# Mutating a nanobody against a YdhG-like domain-containing protein

Target, from Mucilaginibacter: MTIADHLNQQETARIPLMSELHRVILKNDTTVIATVGSMMGKQMILYTDRGSFKYGLAGSKDHITLHVLPIYGNALLHARYVELLPNAKLQKGCINFKNEAQMPLEIAAQLIADCAGIDMIAIRQNYLDKKKK

Starting nanobody, numbered sequentially like the target: QVQLQESGGGLVQAGGSLRLSCAASGSTFLIWAMGWYRQAPGKEREFVATIYVEGGTDYADSVKGRFTISRDNAKNTVYLQMNSLKPEDTAVYYCAVALLGLLNSPGDADYWGQGTQVTVSS

The predicted pose of the binder on its target:
């Protein structure tokens, strides 16, 4: 299944914003590759850096979820986007929203750009290496 | 260092139920995904279920509707409620975690438990 095929299968009201968010992610983080894959029992667009999950973009009947693994262990980054996205529902690493008013594309671009320099593979490996000390 | 301790396995008749538990210790709470795999004699280790820190779940088709995964983040513990058990569910069940990533295949796991035997008799 192609990215375009997946997007065309979403609720019609979701397609424009999801399509723009897809472009925003690829434009602002050049380290990831996008594929259609499964997470949480749901097909979505997965963005991976060297095979490692970094972002996910999922549509549902009444909202969009943007999964942003880089903010999960990053309290400063998380707190910044709690302030910048007051009308979205920010969880620990996932952001739920219905429309562009809740997830402005300019803020989404800024979010992905802030995450682009975060190497999730290095962070994971550094944690695993701590057990050797 | 994360250590995983499974419990709750045993022998049960077909149609019965078991609840598996796996407590993670030694974590700085970076565990993004926790889950269960199983391995029957002569077979490859296979995916059973995964639960992510924010509550999202995934299940193998063979267990959907019969098994329920849940987690208690305060106890750093993952559970597998197994209902309507069948002889083909007989396997060693392994707890697995991925600290910062998906947990869809055995290669994704950062740590494994030692396993607990589940035997379903007809």

All structures and binding effects here are predicted by computation, not measured in a laboratory.

## D to T at position 110

Binder D110, in CDR3, forms a salt bridge with target R124 and rests against L128. The mutation makes for a far worse predicted binder, with no reliable placement on the target. Threonine probably gives up the charge pair without supplying anything in its place. The starting design remains the reference.

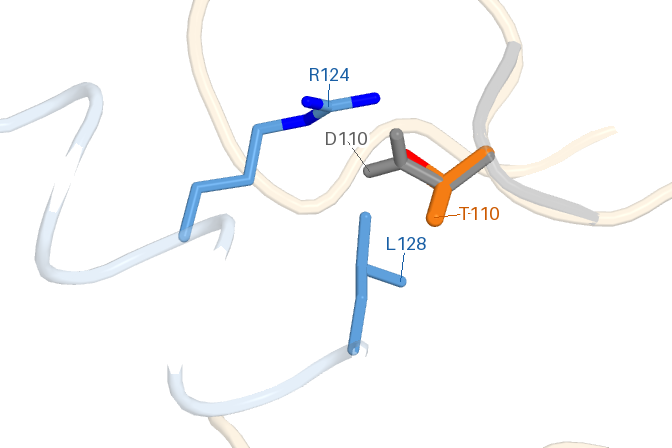
D to T at position 110, overlaid on the reference pose near R124 and L128, with the old side chain gray, the new one orange and target residues blue. These views use one predicted model apiece and draw its polar contacts as dashes; a bond that most other predictions lack is treated as absent in the text.

## Y to W at position 52, E to D at position 54

In CDR2, Y52 lies against target M39 and M40, while E54 hydrogen-bonds to the target backbone at K92 and G93. Predicted affinity falls far below that of the reference, and the pose becomes uncertain. Tryptophan may be too bulky, or aspartate too short to reach the backbone.

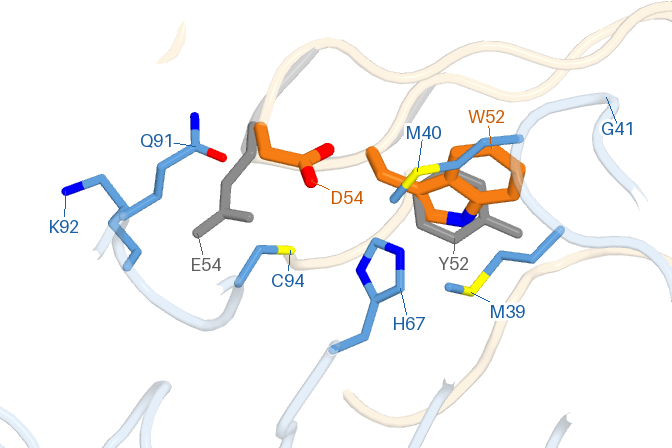
Both mutations, overlaid on the reference pose near target M39, M40 and K92.

## L to I at position 30, Y to R at position 52

Binder L30, in CDR1, grazes target Y72, and Y52 covers the two target methionines. The prediction is that binding is sharply down. No dependable complex emerges. A charged arginine may suit the nonpolar methionines poorly, though isoleucine could also contribute.

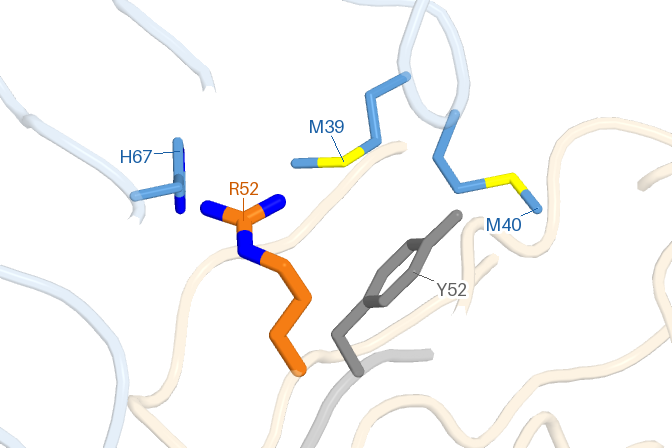
Y to R at position 52, with target M39, M40 and H67.

## W to Y at position 32

Binder W32, in CDR1, sits against target L69 and Y72. This mutation is expected to strengthen binding. Tyrosine keeps both contacts and adds target F53, although binder L99 loses touch with target L128. The smaller ring probably fits this hydrophobic patch better, and the mutant becomes the reference.

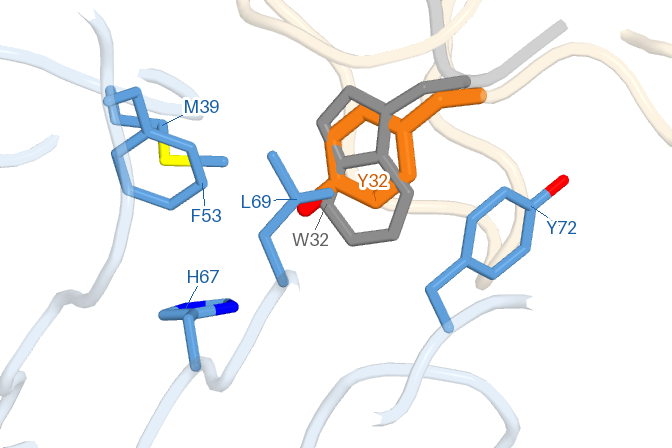
W to Y at position 32, with target F53, L69 and Y72.

## L to N at position 30, I to L at position 31

Binder L30 now touches target K92 and makes a backbone hydrogen bond to Y72, which binder I31 only brushes. The pair makes for a much poorer predicted binder. Neither new residue holds a steady contact, and the nanobody shifts, suggesting that this stretch helps position CDR1.

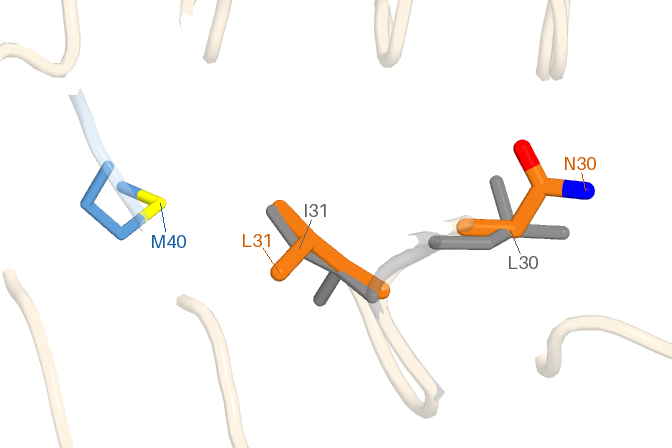
Both mutations near target M40, with the reference laid onto the mutant's pose.

## D to W at position 110, Y to E at position 111

Binder D110 pairs with target R124, and Y111 leans on target L128. Computed affinity rises above that of the reference.

W110 lies along target I123, R124 and Y127, and its backbone hydrogen-bonds to K131. E111 forms a salt bridge with target K131 and a hydrogen bond with Y127. Binder V2, G107 and A109 gain backbone hydrogen bonds, while a few contacts elsewhere lapse. Broad coverage of this helix and a new charge pair apparently outweigh the lost salt bridge. Both mutations enter the reference.

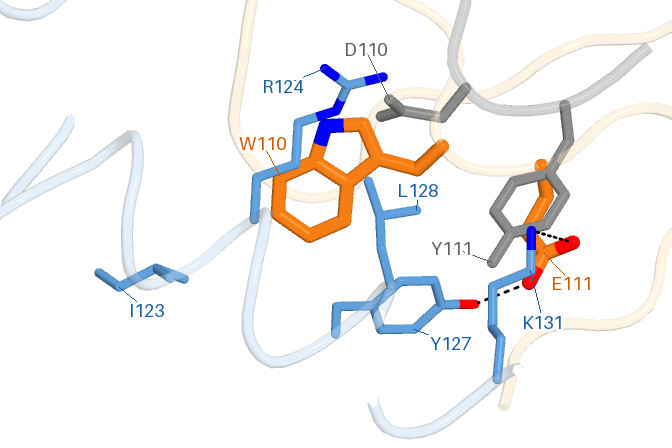
Both mutations, with target I123, R124, Y127 and K131.

## D to T at position 58, G to P at position 107

Binder D58 hydrogen-bonds to the target backbone at M40 and G41, and the backbone of G107 bonds to target R124. Modelled binding is steeply down, with no trustworthy pose. Threonine may fail to replace the carboxylate's bonds, or rigid proline may distort CDR3.

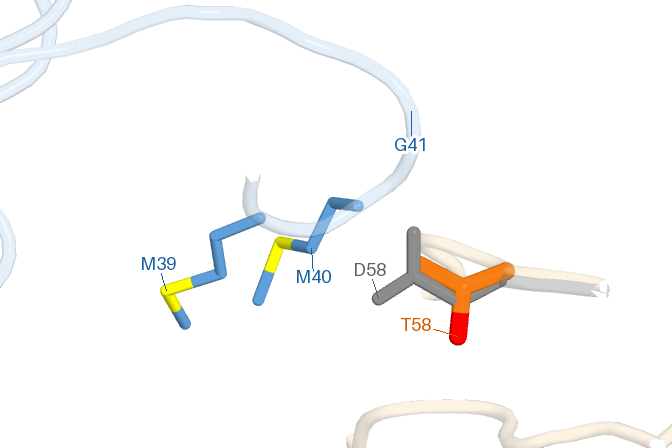
D to T at position 58, overlaid on the reference pose near target M39, M40 and G41.

## Y to E at position 32, V to I at position 53

Binder Y32 and V53 both touch target Y72, and Y32 also reaches L69. The mutations are predicted to weaken binding greatly. E32 hydrogen-bonds to target Y72 but loses L69, I53 finds no stable partner, and binder F29 and L30 let go of Y72. One polar bond seems a poor exchange for this cluster of contacts.

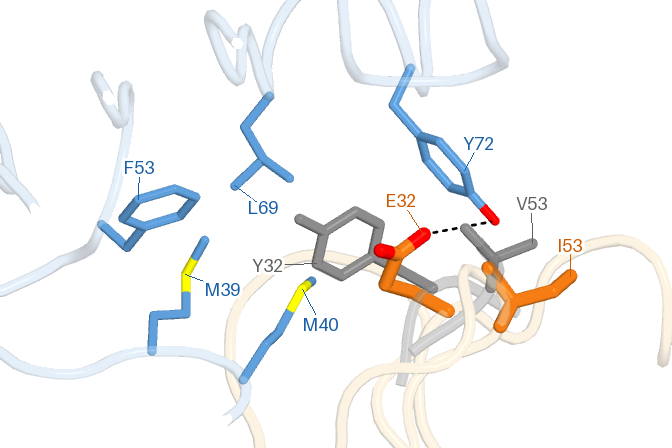
Both mutations, with target F53, L69 and Y72.

## L to N at position 30, L to W at position 99

Binder L30 contacts target Y72 and K92, while L99, in CDR3, rests on target Y127. The result is a worse predicted binder. W99 adds a hydrogen bond to Y127, but binder V2 loses its own, N30 only skims target Y72, and binder F29 leaves it. These losses likely exceed the gain.

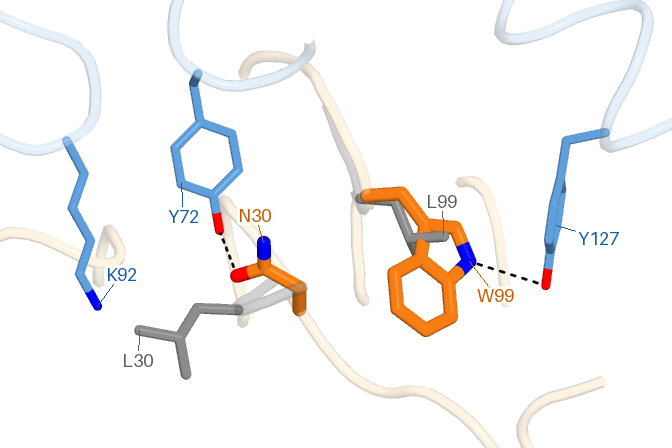
Both mutations, with target Y72, K92 and Y127.

## V to K at position 53, L to Y at position 99

Binder V53 and L99 lie against target Y72 and Y127, respectively. Expected affinity stands well below that of the reference, and the mutant has no clear pose. Both sites may prefer compact aliphatic side chains, but the two effects cannot be separated.

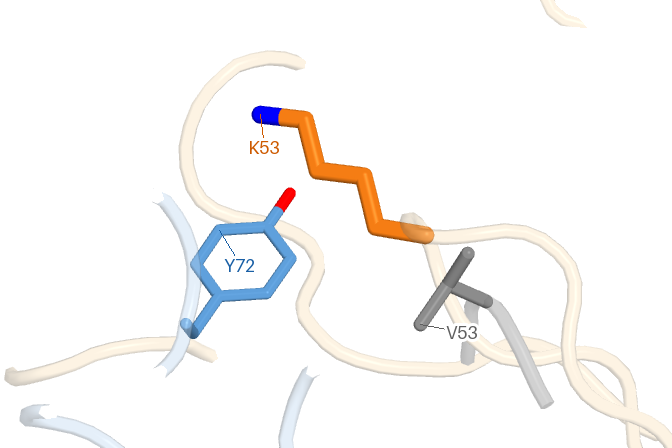
V to K at position 53, with target Y72.

## D to K at position 108, W to M at position 110

Binder D108 lightly touches target R124, and W110 spans target I123, R124 and Y127. Predicted binding is down by a wide margin, leaving the placement unresolved. Lysine may repel R124, and methionine lacks tryptophan's broad, flat face.

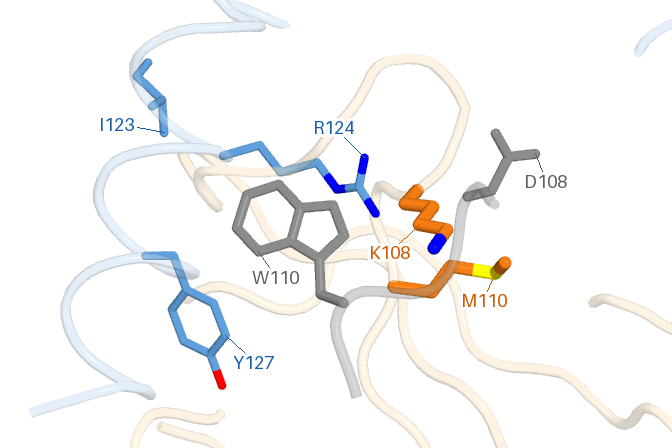
Both mutations, overlaid on the reference pose near target I123, R124 and Y127.

## L to R at position 102

Binder L102, in CDR3, nestles against target M39 and F53. This mutation is expected to weaken binding severely. The nanobody adopts a different pose, with R102 beside target Y127, L128 and K131. The original hydrophobic site probably cannot accommodate a long, charged side chain.

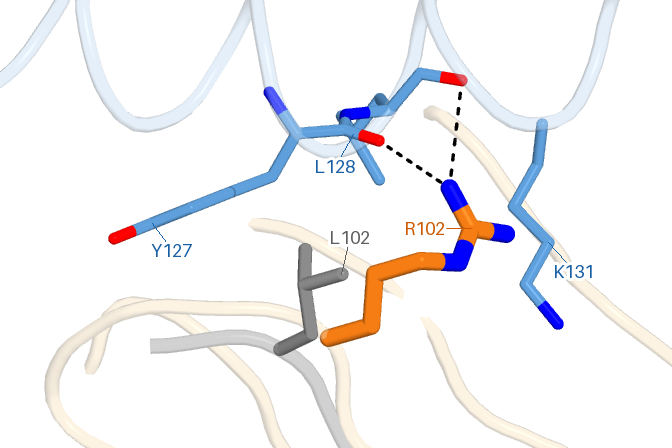
L to R at position 102 near target Y127, L128 and K131, with the reference laid onto the mutant's pose.

## G to Y at position 107, A to L at position 109

Binder G107 and A109 both hydrogen-bond to target R124 through their backbones. These mutations make for a far worse predicted binder, with no convincing complex. The added bulk may keep the loop from approaching R124.

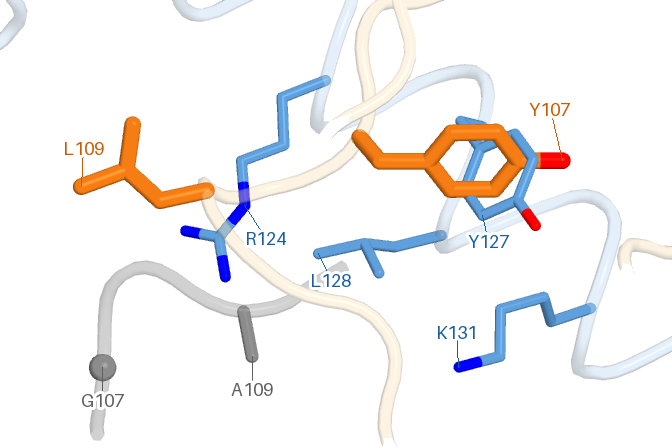
Both mutations, overlaid on the reference pose near target R124, Y127, L128 and K131.

## L to F at position 100, W to D at position 110

Binder L100 touches target Y72, G73 and M120, while W110 covers target I123, R124 and Y127. Modelled affinity drops below that of the reference. F100 keeps M120 and gains I123 but leaves Y72 and G73. D110 restores the R124 salt bridge but loses I123. The charge pair apparently cannot make up for the altered packing.

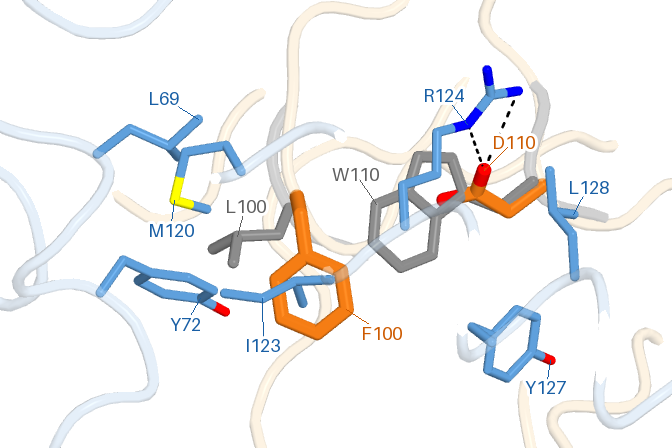
Both mutations, with target Y72, M120, I123 and R124.

## L to D at position 30, G to N at position 107

Binder L30 touches target K92 and bonds through its backbone to Y72, as G107 does to target R124. The forecast is that binding is about flat. Both backbone bonds survive, which may explain the tolerance, and D30 forms a salt bridge with K92. With no net gain, the reference stays.

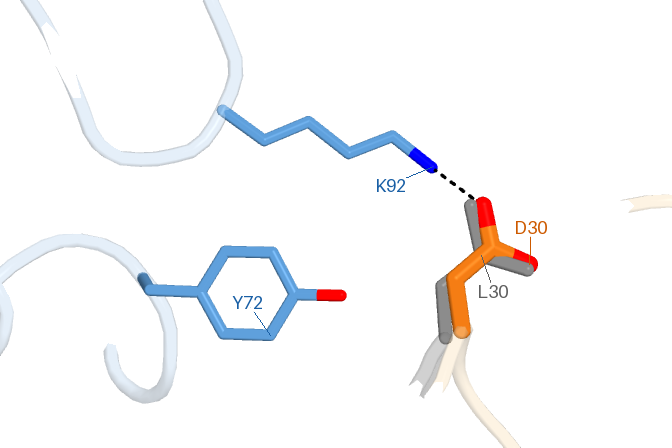
L to D at position 30, with target Y72 and K92.

## Y to G at position 32

Binder Y32 rests on target L69 and Y72. The mutation is predicted to weaken binding. Glycine makes only faint contact with Y72 and none with L69, supporting the inference that a ring is useful for filling this space.

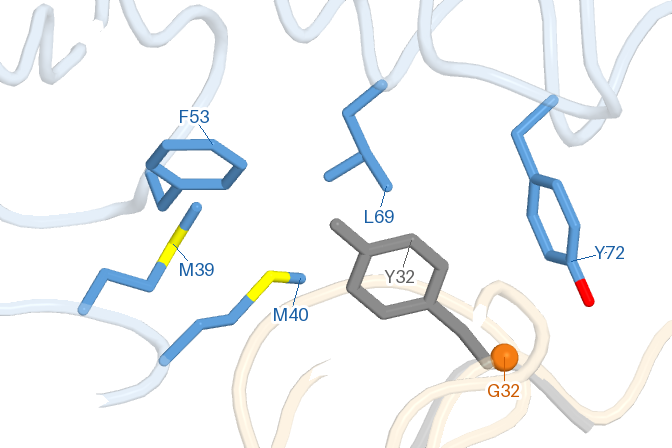
Y to G at position 32, with target F53, L69 and Y72.

## L to A at position 102, S to K at position 105

Binder L102 contacts target M39 and F53, while S105 has no lasting partner. Together the mutations make for a better predicted binder. A102 keeps both contacts, and K105 just grazes target G51. Binder Y32 now reaches target M40 and F53, and Y52 regains M39. Alanine may leave room for these rings, although lysine's share is unknown. Both mutations are kept.

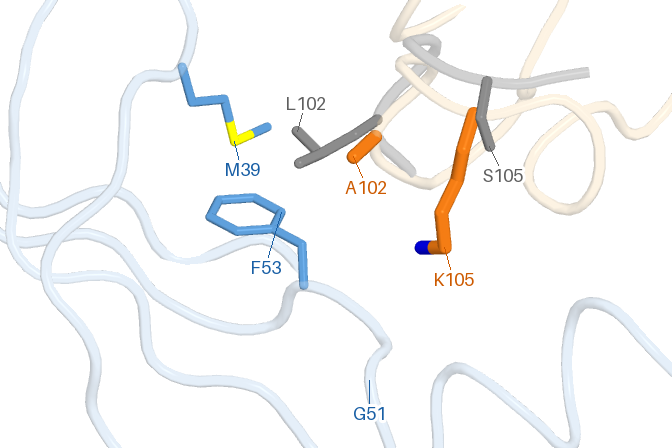
Both mutations, with target M39, G51 and F53.

## What the predictions favor

The best design carries Y32, A102, K105, W110 and E111. It is predicted to bind far better than the starting nanobody, with a confidently modelled interface.

Final sequence: QVQLQESGGGLVQAGGSLRLSCAASGSTFLIYAMGWYRQAPGKEREFVATIYVEGGTDYADSVKGRFTISRDNAKNTVYLQMNSLKPEDTAVYYCAVALLGALNKPGDAWEWGQGTQVTVSS

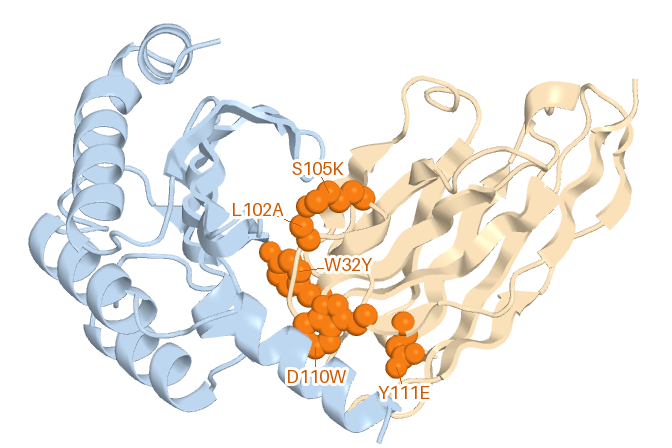
The final complex, with the target pale blue, the binder pale orange and the mutated side chains as orange spheres.

On the target's hydrophobic patch of M39, M40, F53, L69 and Y72, the predictions favor tyrosine at binder positions 32 and 52, with aliphatic side chains at 53, 100 and 102. Along the target helix from I123 to K131, they favor L99 and the pairing of a broad aromatic at 110 with an acid at 111. Binder E54 and D58 hold exposed target backbone, while the backbone at binder positions 107 and 109 holds target R124.

The clearest things to avoid are arginine at 102, glycine at 32, and losing the salt bridge at 110 with nothing to replace it. Paired mutations also argue, less directly, against charges at 32, 52 and 53, and against proline or bulky residues at 107 and 109.